Q: How can a binder hold on to a surface where aromatic and aliphatic side chains mingle with acidic ones?

A: It must cover the greasy patches while leaving the carboxylates access to water or polar partners. That is the problem a nanobody faces on this DUF3841 domain-containing protein from Lachnospiraceae. All structures and binding outcomes here are predicted, not measured.

Q: Here are the sequences, each numbered sequentially along its chain.

Target: MKVWTLITRETLRLLQEGIPYYGDKKICPVVDFPYTPGGYSLLVNKMMQTIGFPPDPSAAPIWGYYLYGGENNIPENLDFDNFPEEASVCLTLEVPDRKLLLSDSLMWDSISLGEYIPHGDTPEELDSDYEAYRNADAAKQAFMRVLSWHQVFNIIHSDYVYVHFWEIRKEMIREVLFL

Starting nanobody: QVQLVESGGGLVQPGGSLRLSCAASGSIFSIKIMGWYRQAPGKQRELVAHIPGLGRTNYADSVKGRFTISRDNAKNTVYLQMNSLKPEDTAVYYCNEIRFYGPFGPLSGEGAYESWGQGTQVTVSS

Structure prediction before any mutation:
């Protein structure tokens, strides 16, 4: 599967020397944001269930794009504001499908805010489902939120699709674009 | 970088209405979390409302039922309709865009950034 992600120039240098990249543990969910989302555990658990255990004890989830605006290509006007400034190298990768987990990029925003993701295929169904959530008590709402977040792995209607994987090896690199 | 321009503030009587607008440029608006915050003199900036890319809204308890946030993705614009205004709604209102880095937003110290407009004054006075 063709996917793309941003990395640092240092990471590229290490990859070219044959050192695999296993993500950056300092991106772990020790952050100053006032609401720590459950998104890290949700993703790691789903990755282990679908694509297997991390290949190295140091590994953290790596993320990138499969689809951006419905297209499997790097966008022409490269809107990378979702990546840190230090991530100045865009890699196009060929990764075996069995090593990739896909997710809806827009639903992650709701998870990061600790918000409910309504269920439904139509505006009317979404509104009805949200009303049921809004009318539930606080304890039920908390449970409903966590369950609703599993929808993030349903990409059937998604034009913005993330990929999640454990490692980058230099043999996966197909294109290097310096930003 | 996204640029945010607010408009529609002003002086209104208690019980009156205003509609704030925030025009965004320079990014893919339909996938961004947009919001309104306000800051009264001597107080911290507080959330008023936000709207994720999927169009679901969230409101502060103090404005529920009186304020409505909406977005027009074709115009890259977010709105705040403010009804039944009270003197305690007097503040500078700021539009913002919230950006999370990947699926883990606040996972790094740089994992969440906010872009802010210049603000628009809303004054509710008799």
């Amino acid at each position: 599967m063709k996917v793309w992600t941003l990395i640092t120039r240092e990471t590229l240098r290490l990859l070219q020397e044959g050192i695999p990249y296993y993500g950056d543990k300092k991106i772990c969910p020790v952050v100053d944001f006032p609401y720590t989302p459950g998104g890290y555990s949700l993703l790691v658990n789903k990755m282990m269930q679908t694509i297997g255990f991390p290949p190295d004890p140091s590994a953290a989830p790596i993320w990138g794009y499969y689809l951006y605006g419905g297209e499997n290509n790097i966008p022409e006007n490269l809107d990378f504001d979702n990546f840190p400034e230090e991530a100045s190298v865009c890699l196009t990768l060929e990764v075996p499908d069995r090593k990739l987990l896909l997710s809806d990029s827009l639903m992650w925003d709701s998870i990061s805010l600790g918000e409910y993701i309504p269920h439904g295929d139509t505006p009317e169904e979404l509104d009805s489902d949200y009303e049921a959530y809004r009318n539930a008590d606080a304890a039920k709402q908390a449970f409903m939120r966590v369950l609703s977040w599993h929808q993030v792995f349903n990409i059937i209607h998604s034009d913005y699709v993330y990929v999640h994987f454990w490692e980058i090896r230099k043999e996966m690199i197909r294109e290097v674009l310096f930003l | 970088q996204v640029q945010l321009v607010e408009s529609g503030g002003g002086l209104v009587q208690p019980g009156g209405s205003l509609r704030l607008s925030c025009a965004a440029s320079g990014s893919i608006f339909s996938i961004k979390i947009m919001g309104w915050y306000r800051q009264a003199p001597g107080k911290q900036r507080e959330l008023v409302a936000h709207i994720p890319g999927l169009g679901r809204t969230n409101y502060a308890d103090s404005v529920k039922g009186r304020f409505t946030i909406s977005r027009d993705n074709a115009k890259n614009t977010v709105y705040l309709q403010m009804n039944s205004l009270k003197p305690e709604d007097t503040a500078v209102y700021y539009c913002n865009e919230i950006r999370f880095y990947g699926p883990f937003g606040p996972l790094s110290g740089e994992g969440a950034y906010e872009s802010w407009g210049q603000g628009t004054q809303v004054t509710v006075s008799s």

Would the binder edits S27Y in CDR1 and P103Y in CDR3 be worth keeping?

A: No, predicted binding declines. Binder Ser27 has no steady partner, but Pro103 nestles against the target's Trp63, Trp108, Tyr162 and His164. Tyrosine may be too large there, though the mutant cannot be placed reliably and neither edit is isolated.

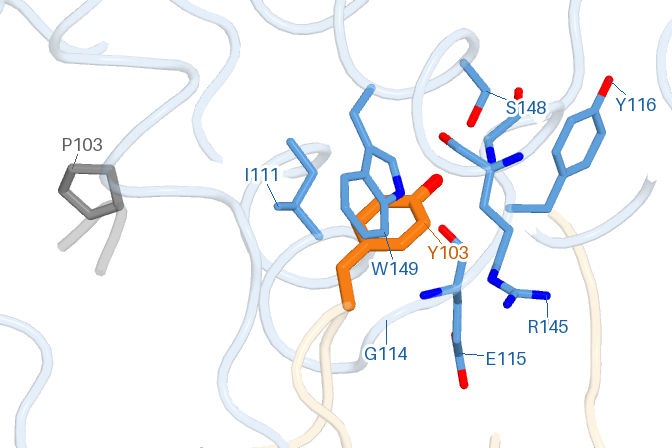
P103Y overlaid on the earlier pose near target Tyr116 and Trp149, with the old side chain gray, the new orange and target residues blue. These views use one predicted model apiece and draw its polar contacts as dashes; the text goes by what most predictions agree on, which may be fewer bonds.

Q: Is the mutant with S27Q and G102P worse than the running best?

A: Yes, it is predicted to be worse. Binder Gly102 in CDR3 grazes target Trp63, Asn82 and Tyr162. Proline could restrict the loop's backbone, but an uncertain pose and a second edit leave the cause open.

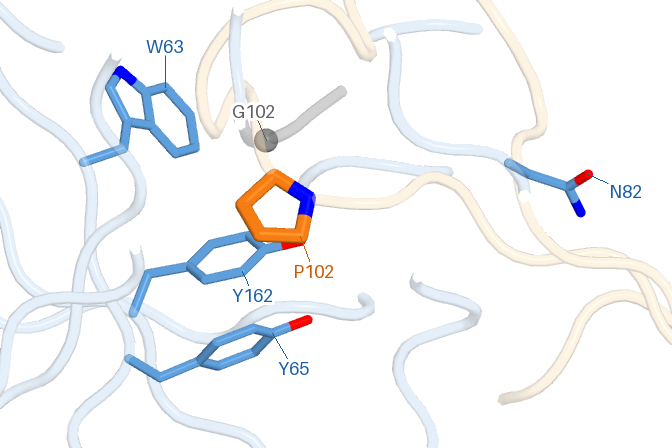
G102P beside target Trp63, Asn82 and Tyr162.

Q: Does I31F do anything to binding?

A: Yes, it weakens predicted binding. Ile31 in the binder's CDR1 rests on target Leu106 and Tyr160. The mutant has no dependable pose; perhaps a ring fits poorly in this space.

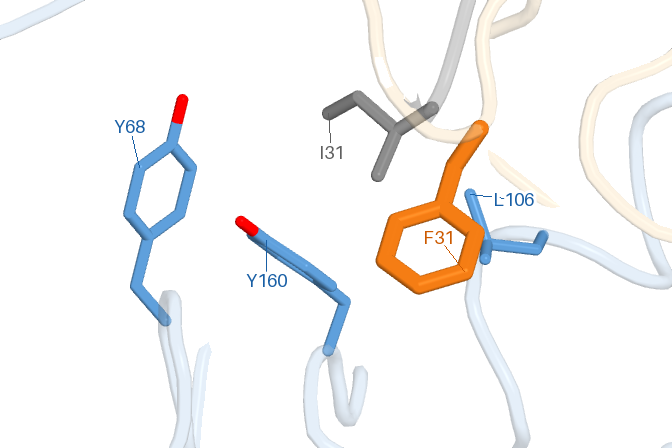
I31F overlaid on the earlier pose, with target Tyr68, Leu106 and Tyr160.

Q: True or false: P103F alone would favor binding.

A: False; it is expected to disfavor it. The snug fit among the target's aromatics gives way to an uncertain placement, suggesting that proline's compact shape matters more than added hydrophobic area.

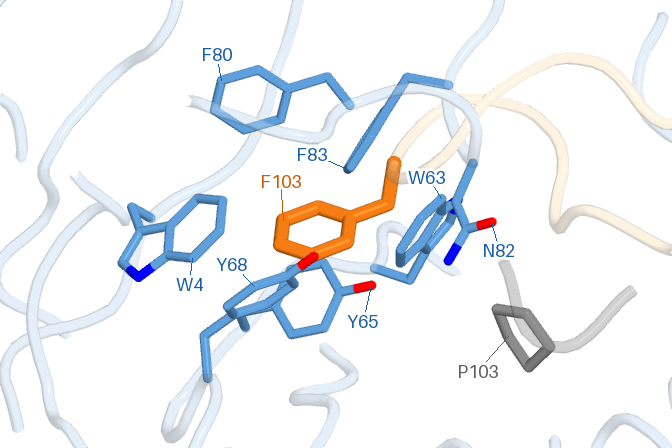
P103F overlaid on the earlier pose, with target Trp63, Tyr65 and Phe83.

Q: Better, worse or tie for N58T, F100D and Y101I together?

A: Worse, as modelled. In the binder, CDR2's Asn58 hydrogen-bonds to target Glu115, Phe100 covers target Asp109, Ser112 and Leu113, and Tyr101 lies along target Asp81 to Pro84. The new aspartate might repel Asp109, but with three edits and no trustworthy pose, none can be singled out.

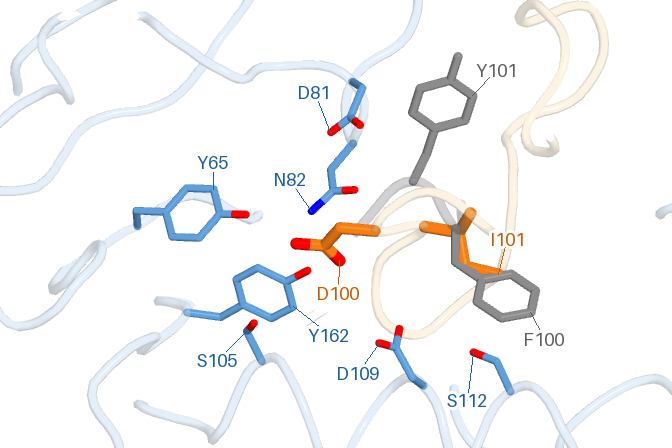
F100D and Y101I overlaid on the earlier pose, with target Asp81, Asn82 and Asp109.

Q: Does I33V with S108T improve, impair or maintain binding?

A: It improves predicted binding greatly, and this mutant becomes the running best. In CDR1, Val33 keeps isoleucine's contact with target Asp109 but not Leu113. In CDR3, Thr108 brushes target Pro29 to Asp32, where serine has no steady contact. Binder Arg99 also gains a hydrogen bond to the backbone of target Asp81. The loops may settle better, but these small changes hardly explain so large a gain.

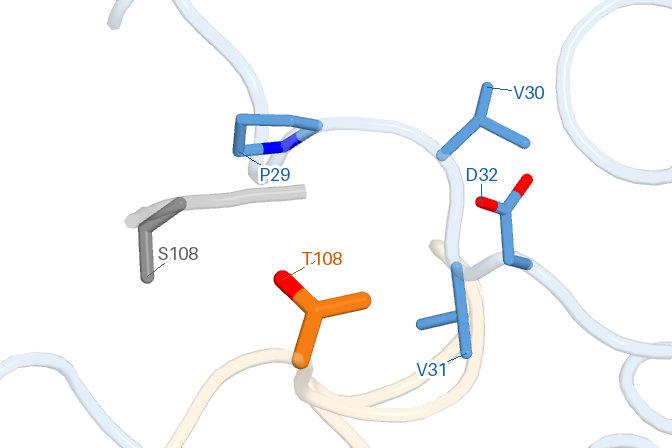
S108T near target Pro29 to Asp32, with the old binder overlaid on the new pose.

Q: Would I28D be worth adopting?

A: Yes, computed binding improves, and it is carried forward. Like isoleucine, Asp28 in CDR1 leans on target Tyr68, but it adds a hydrogen bond, plausibly because a carboxylate suits the phenolic hydroxyl. The backbone of binder Gly105 also gains a hydrogen bond to target Ser112.

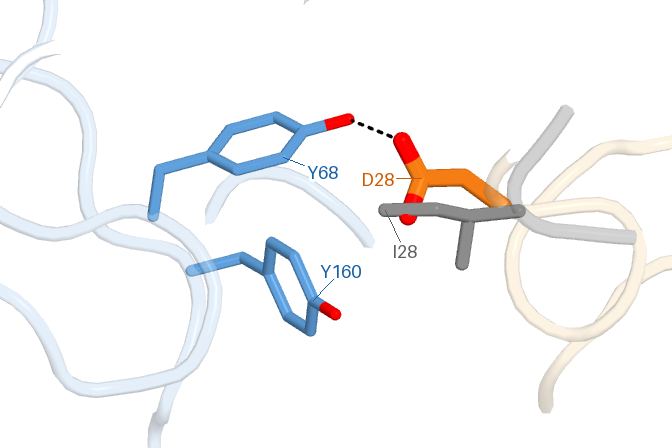
I28D with target Tyr68 and Tyr160.

Q: Is R56F worse than the running best?

A: No, it is predicted to be about equivalent, and is not kept. Arg56 in CDR2 forms a salt bridge with target Asp127 and touches Tyr130; phenylalanine meets target Pro118, Leu126 and Tyr130. Nonpolar contact may offset losing both the bridge and binder Gly105's hydrogen bond.

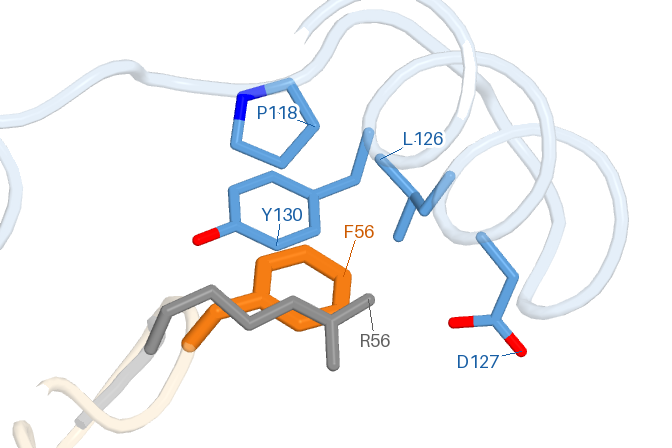
R56F among target Pro118, Leu126, Asp127 and Tyr130.

Q: Does P103F do anything in this newer background?

A: Yes, it sharply weakens predicted binding. The ring retains target Trp63 and Tyr162 but leaves Leu43, Trp108 and His164 for Trp4, Gly64, Tyr65 and Phe83. The binder shifts, and its Phe104 loses target Tyr40 and Leu43. Apparently the ring cannot use proline's niche.

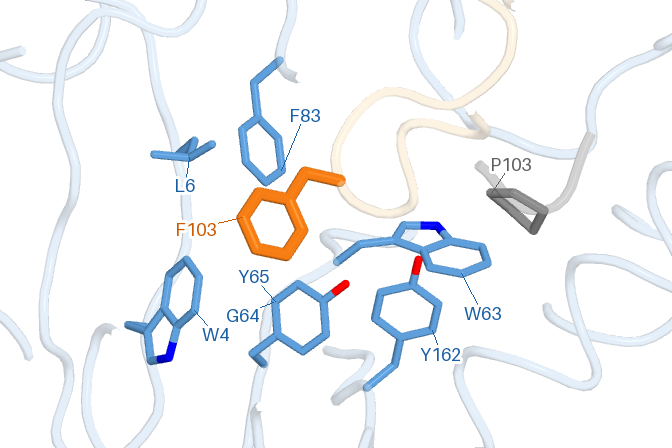
P103F near target Trp4, Trp63 and Tyr65, with the old binder overlaid on the new pose.

Q: True or false: G105N would favor binding.

A: False; the prediction is far worse. This CDR3 position loses its backbone hydrogen bond to target Ser112, and asparagine only skims target Ile27. The binder moves, its Pro103 losing target Leu43 and Tyr162, so the loop may lack room for this side chain.

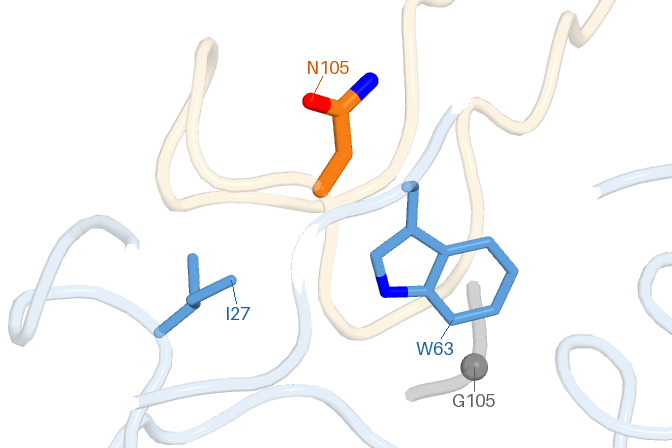
G105N near target Ile27 and Trp63, with the old binder overlaid on the new pose.

Q: How would you tag G105M: better, worse or tie?

A: Worse, by prediction. Methionine grazes target Ser112 without the hydrogen bond, and the altered pose brings binder Glu97 near target Asp81, a like charge. Since polar and nonpolar replacements both suffer, size is a plausible cause.

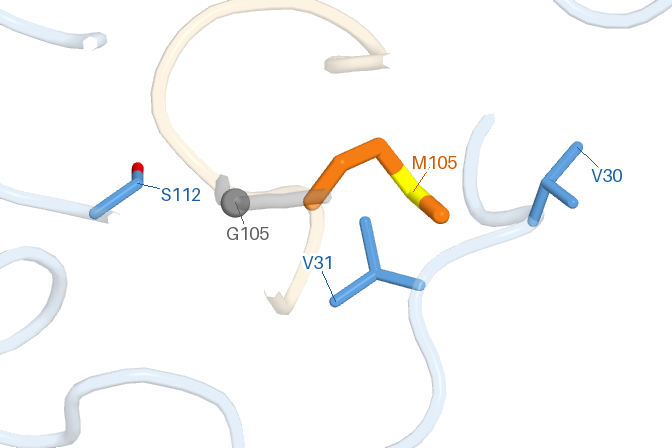
G105M with target Val30, Val31 and Ser112.

Q: What is your estimate for R56F, G105A and Y113K together?

A: Predicted binding improves, and all three join the running best. Binder Phe56 trades the salt bridge for target Ile117, Pro118 and Leu126. In CDR3, Ala105 lightly touches target Pro29 and Ser112 in place of glycine's hydrogen bond, and Lys113, like the tyrosine, skims target Asp81, whose charge may suit it. As the binder resettles, some packing is lost, but its Ser27 gains hydrogen bonds to target Asp79 and Asn82. Alanine seems small enough to be tolerated, though no single edit earns the credit.

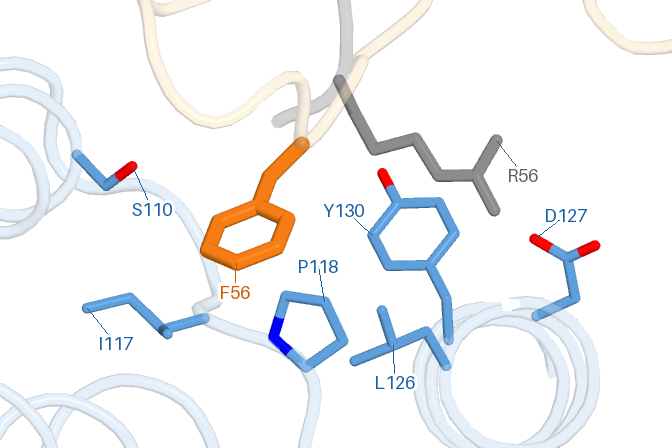
R56F with target Ile117, Pro118 and Leu126.

Q: Would Y101F be worth keeping?

A: Not especially; modelled binding barely changes, so tyrosine stays. Either ring lies against target Asn82, Phe83 and Pro84, suggesting that the hydroxyl adds little.

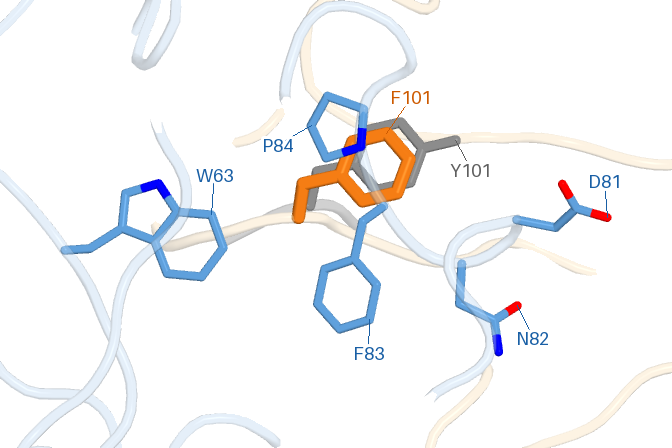
Y101F beside target Asn82, Phe83 and Pro84.

Q: Does P52T bind worse than the running best?

A: No, it is predicted to bind better, and is kept. Pro52 in CDR2 brushes target Ser110 and Glu115; threonine brushes Ser110 and Leu113, while binder Phe56 loses target Leu126. These contacts do not explain the gain.

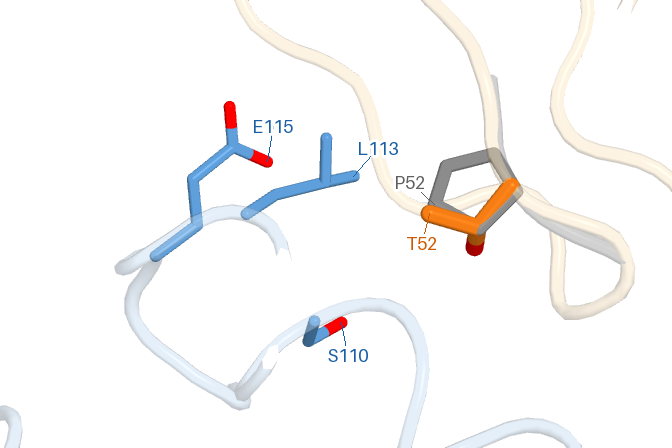
P52T with target Ser110, Leu113 and Glu115.

Q: Do D28L, P103G and K113T together affect binding?

A: Yes, they greatly weaken it in the prediction. Binder Leu28 still touches target Tyr68 but lacks aspartate's hydrogen bonds to it and Asn82. Binder Gly103 gives up the aromatic niche, and Thr113 loses the light touch on target Asp81. The pose changes, and binder Ser27's hydrogen bonds go too. Any of these losses could contribute.

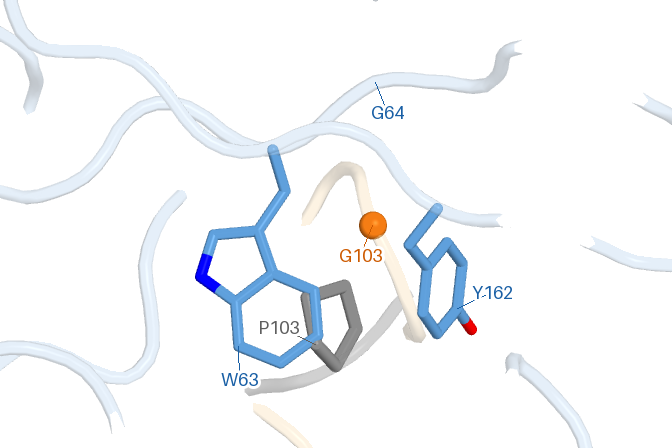
P103G near target Trp63, Gly64 and Tyr162, with the old binder overlaid on the new pose.

Q: True or false: S27N with F100R would favor binding.

A: False; it is expected to disfavor it. Binder Asn27 bonds to the backbone of target Asn77 instead of to Asp79 and Asn82. Binder Arg100 gains target Trp108 and a salt bridge with Asp109, but leaves Ser112 and Leu113. The binder also shifts, its Asp28 and Lys32 losing hydrogen bonds to target Asn82. The new ion pair apparently cannot repay all that.

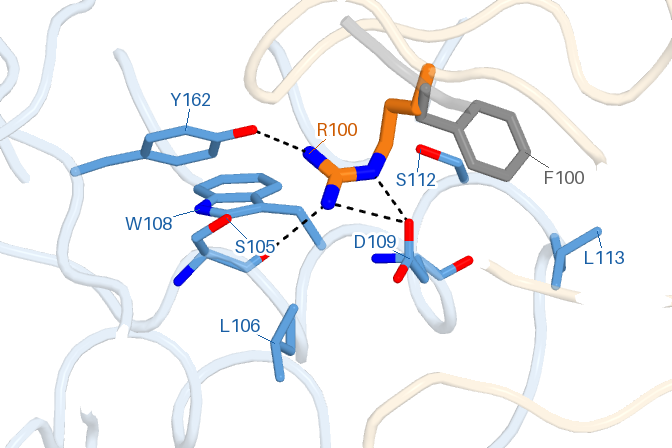
F100R with target Trp108, Asp109, Ser112 and Leu113.

Q: Which design comes out best overall?

A: The one carrying I28D, I33V, P52T, R56F, G105A, S108T and Y113K. Its predicted binding is far better than the starting nanobody's, and its interface is modelled confidently.

Final nanobody: QVQLVESGGGLVQPGGSLRLSCAASGSDFSIKVMGWYRQAPGKQRELVAHITGLGFTNYADSVKGRFTISRDNAKNTVYLQMNSLKPEDTAVYYCNEIRFYGPFAPLTGEGAKESWGQGTQVTVSS

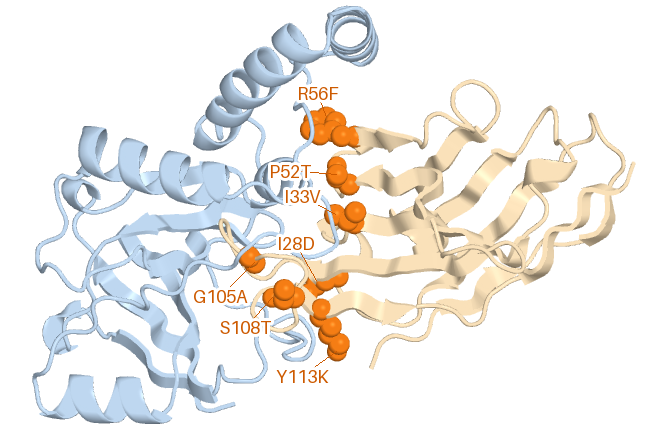
The final complex, with the target pale blue, the binder pale orange and side chains that differ from the start as orange spheres.

Q: So what does this target want from a binder?

A: The predictions favor a nonpolar CDR3 core: compact Pro103 against the target's Trp63, Trp108, Tyr162 and His164, flanked by binder Phe100, Phe104 and either tyrosine or phenylalanine at 101. Binder position 105 suits glycine or alanine, whose backbone hydrogen-bonds to target Ser112 in the final model.

In CDR1, they favor polar Ser27, Asp28 and Lys32 facing target Tyr68, Asp79 and Asn82, with modest aliphatic side chains at binder positions 31 and 33. In CDR2, they favor Thr52, retain His50 and Asn58 as partners for target Glu115, and accept arginine or phenylalanine at 56.

They disfavor large aromatic rings at binder positions 31 and 103, and longer side chains at 105. Glycine at 103 and charge at 100 also look risky, though those appear only alongside other edits.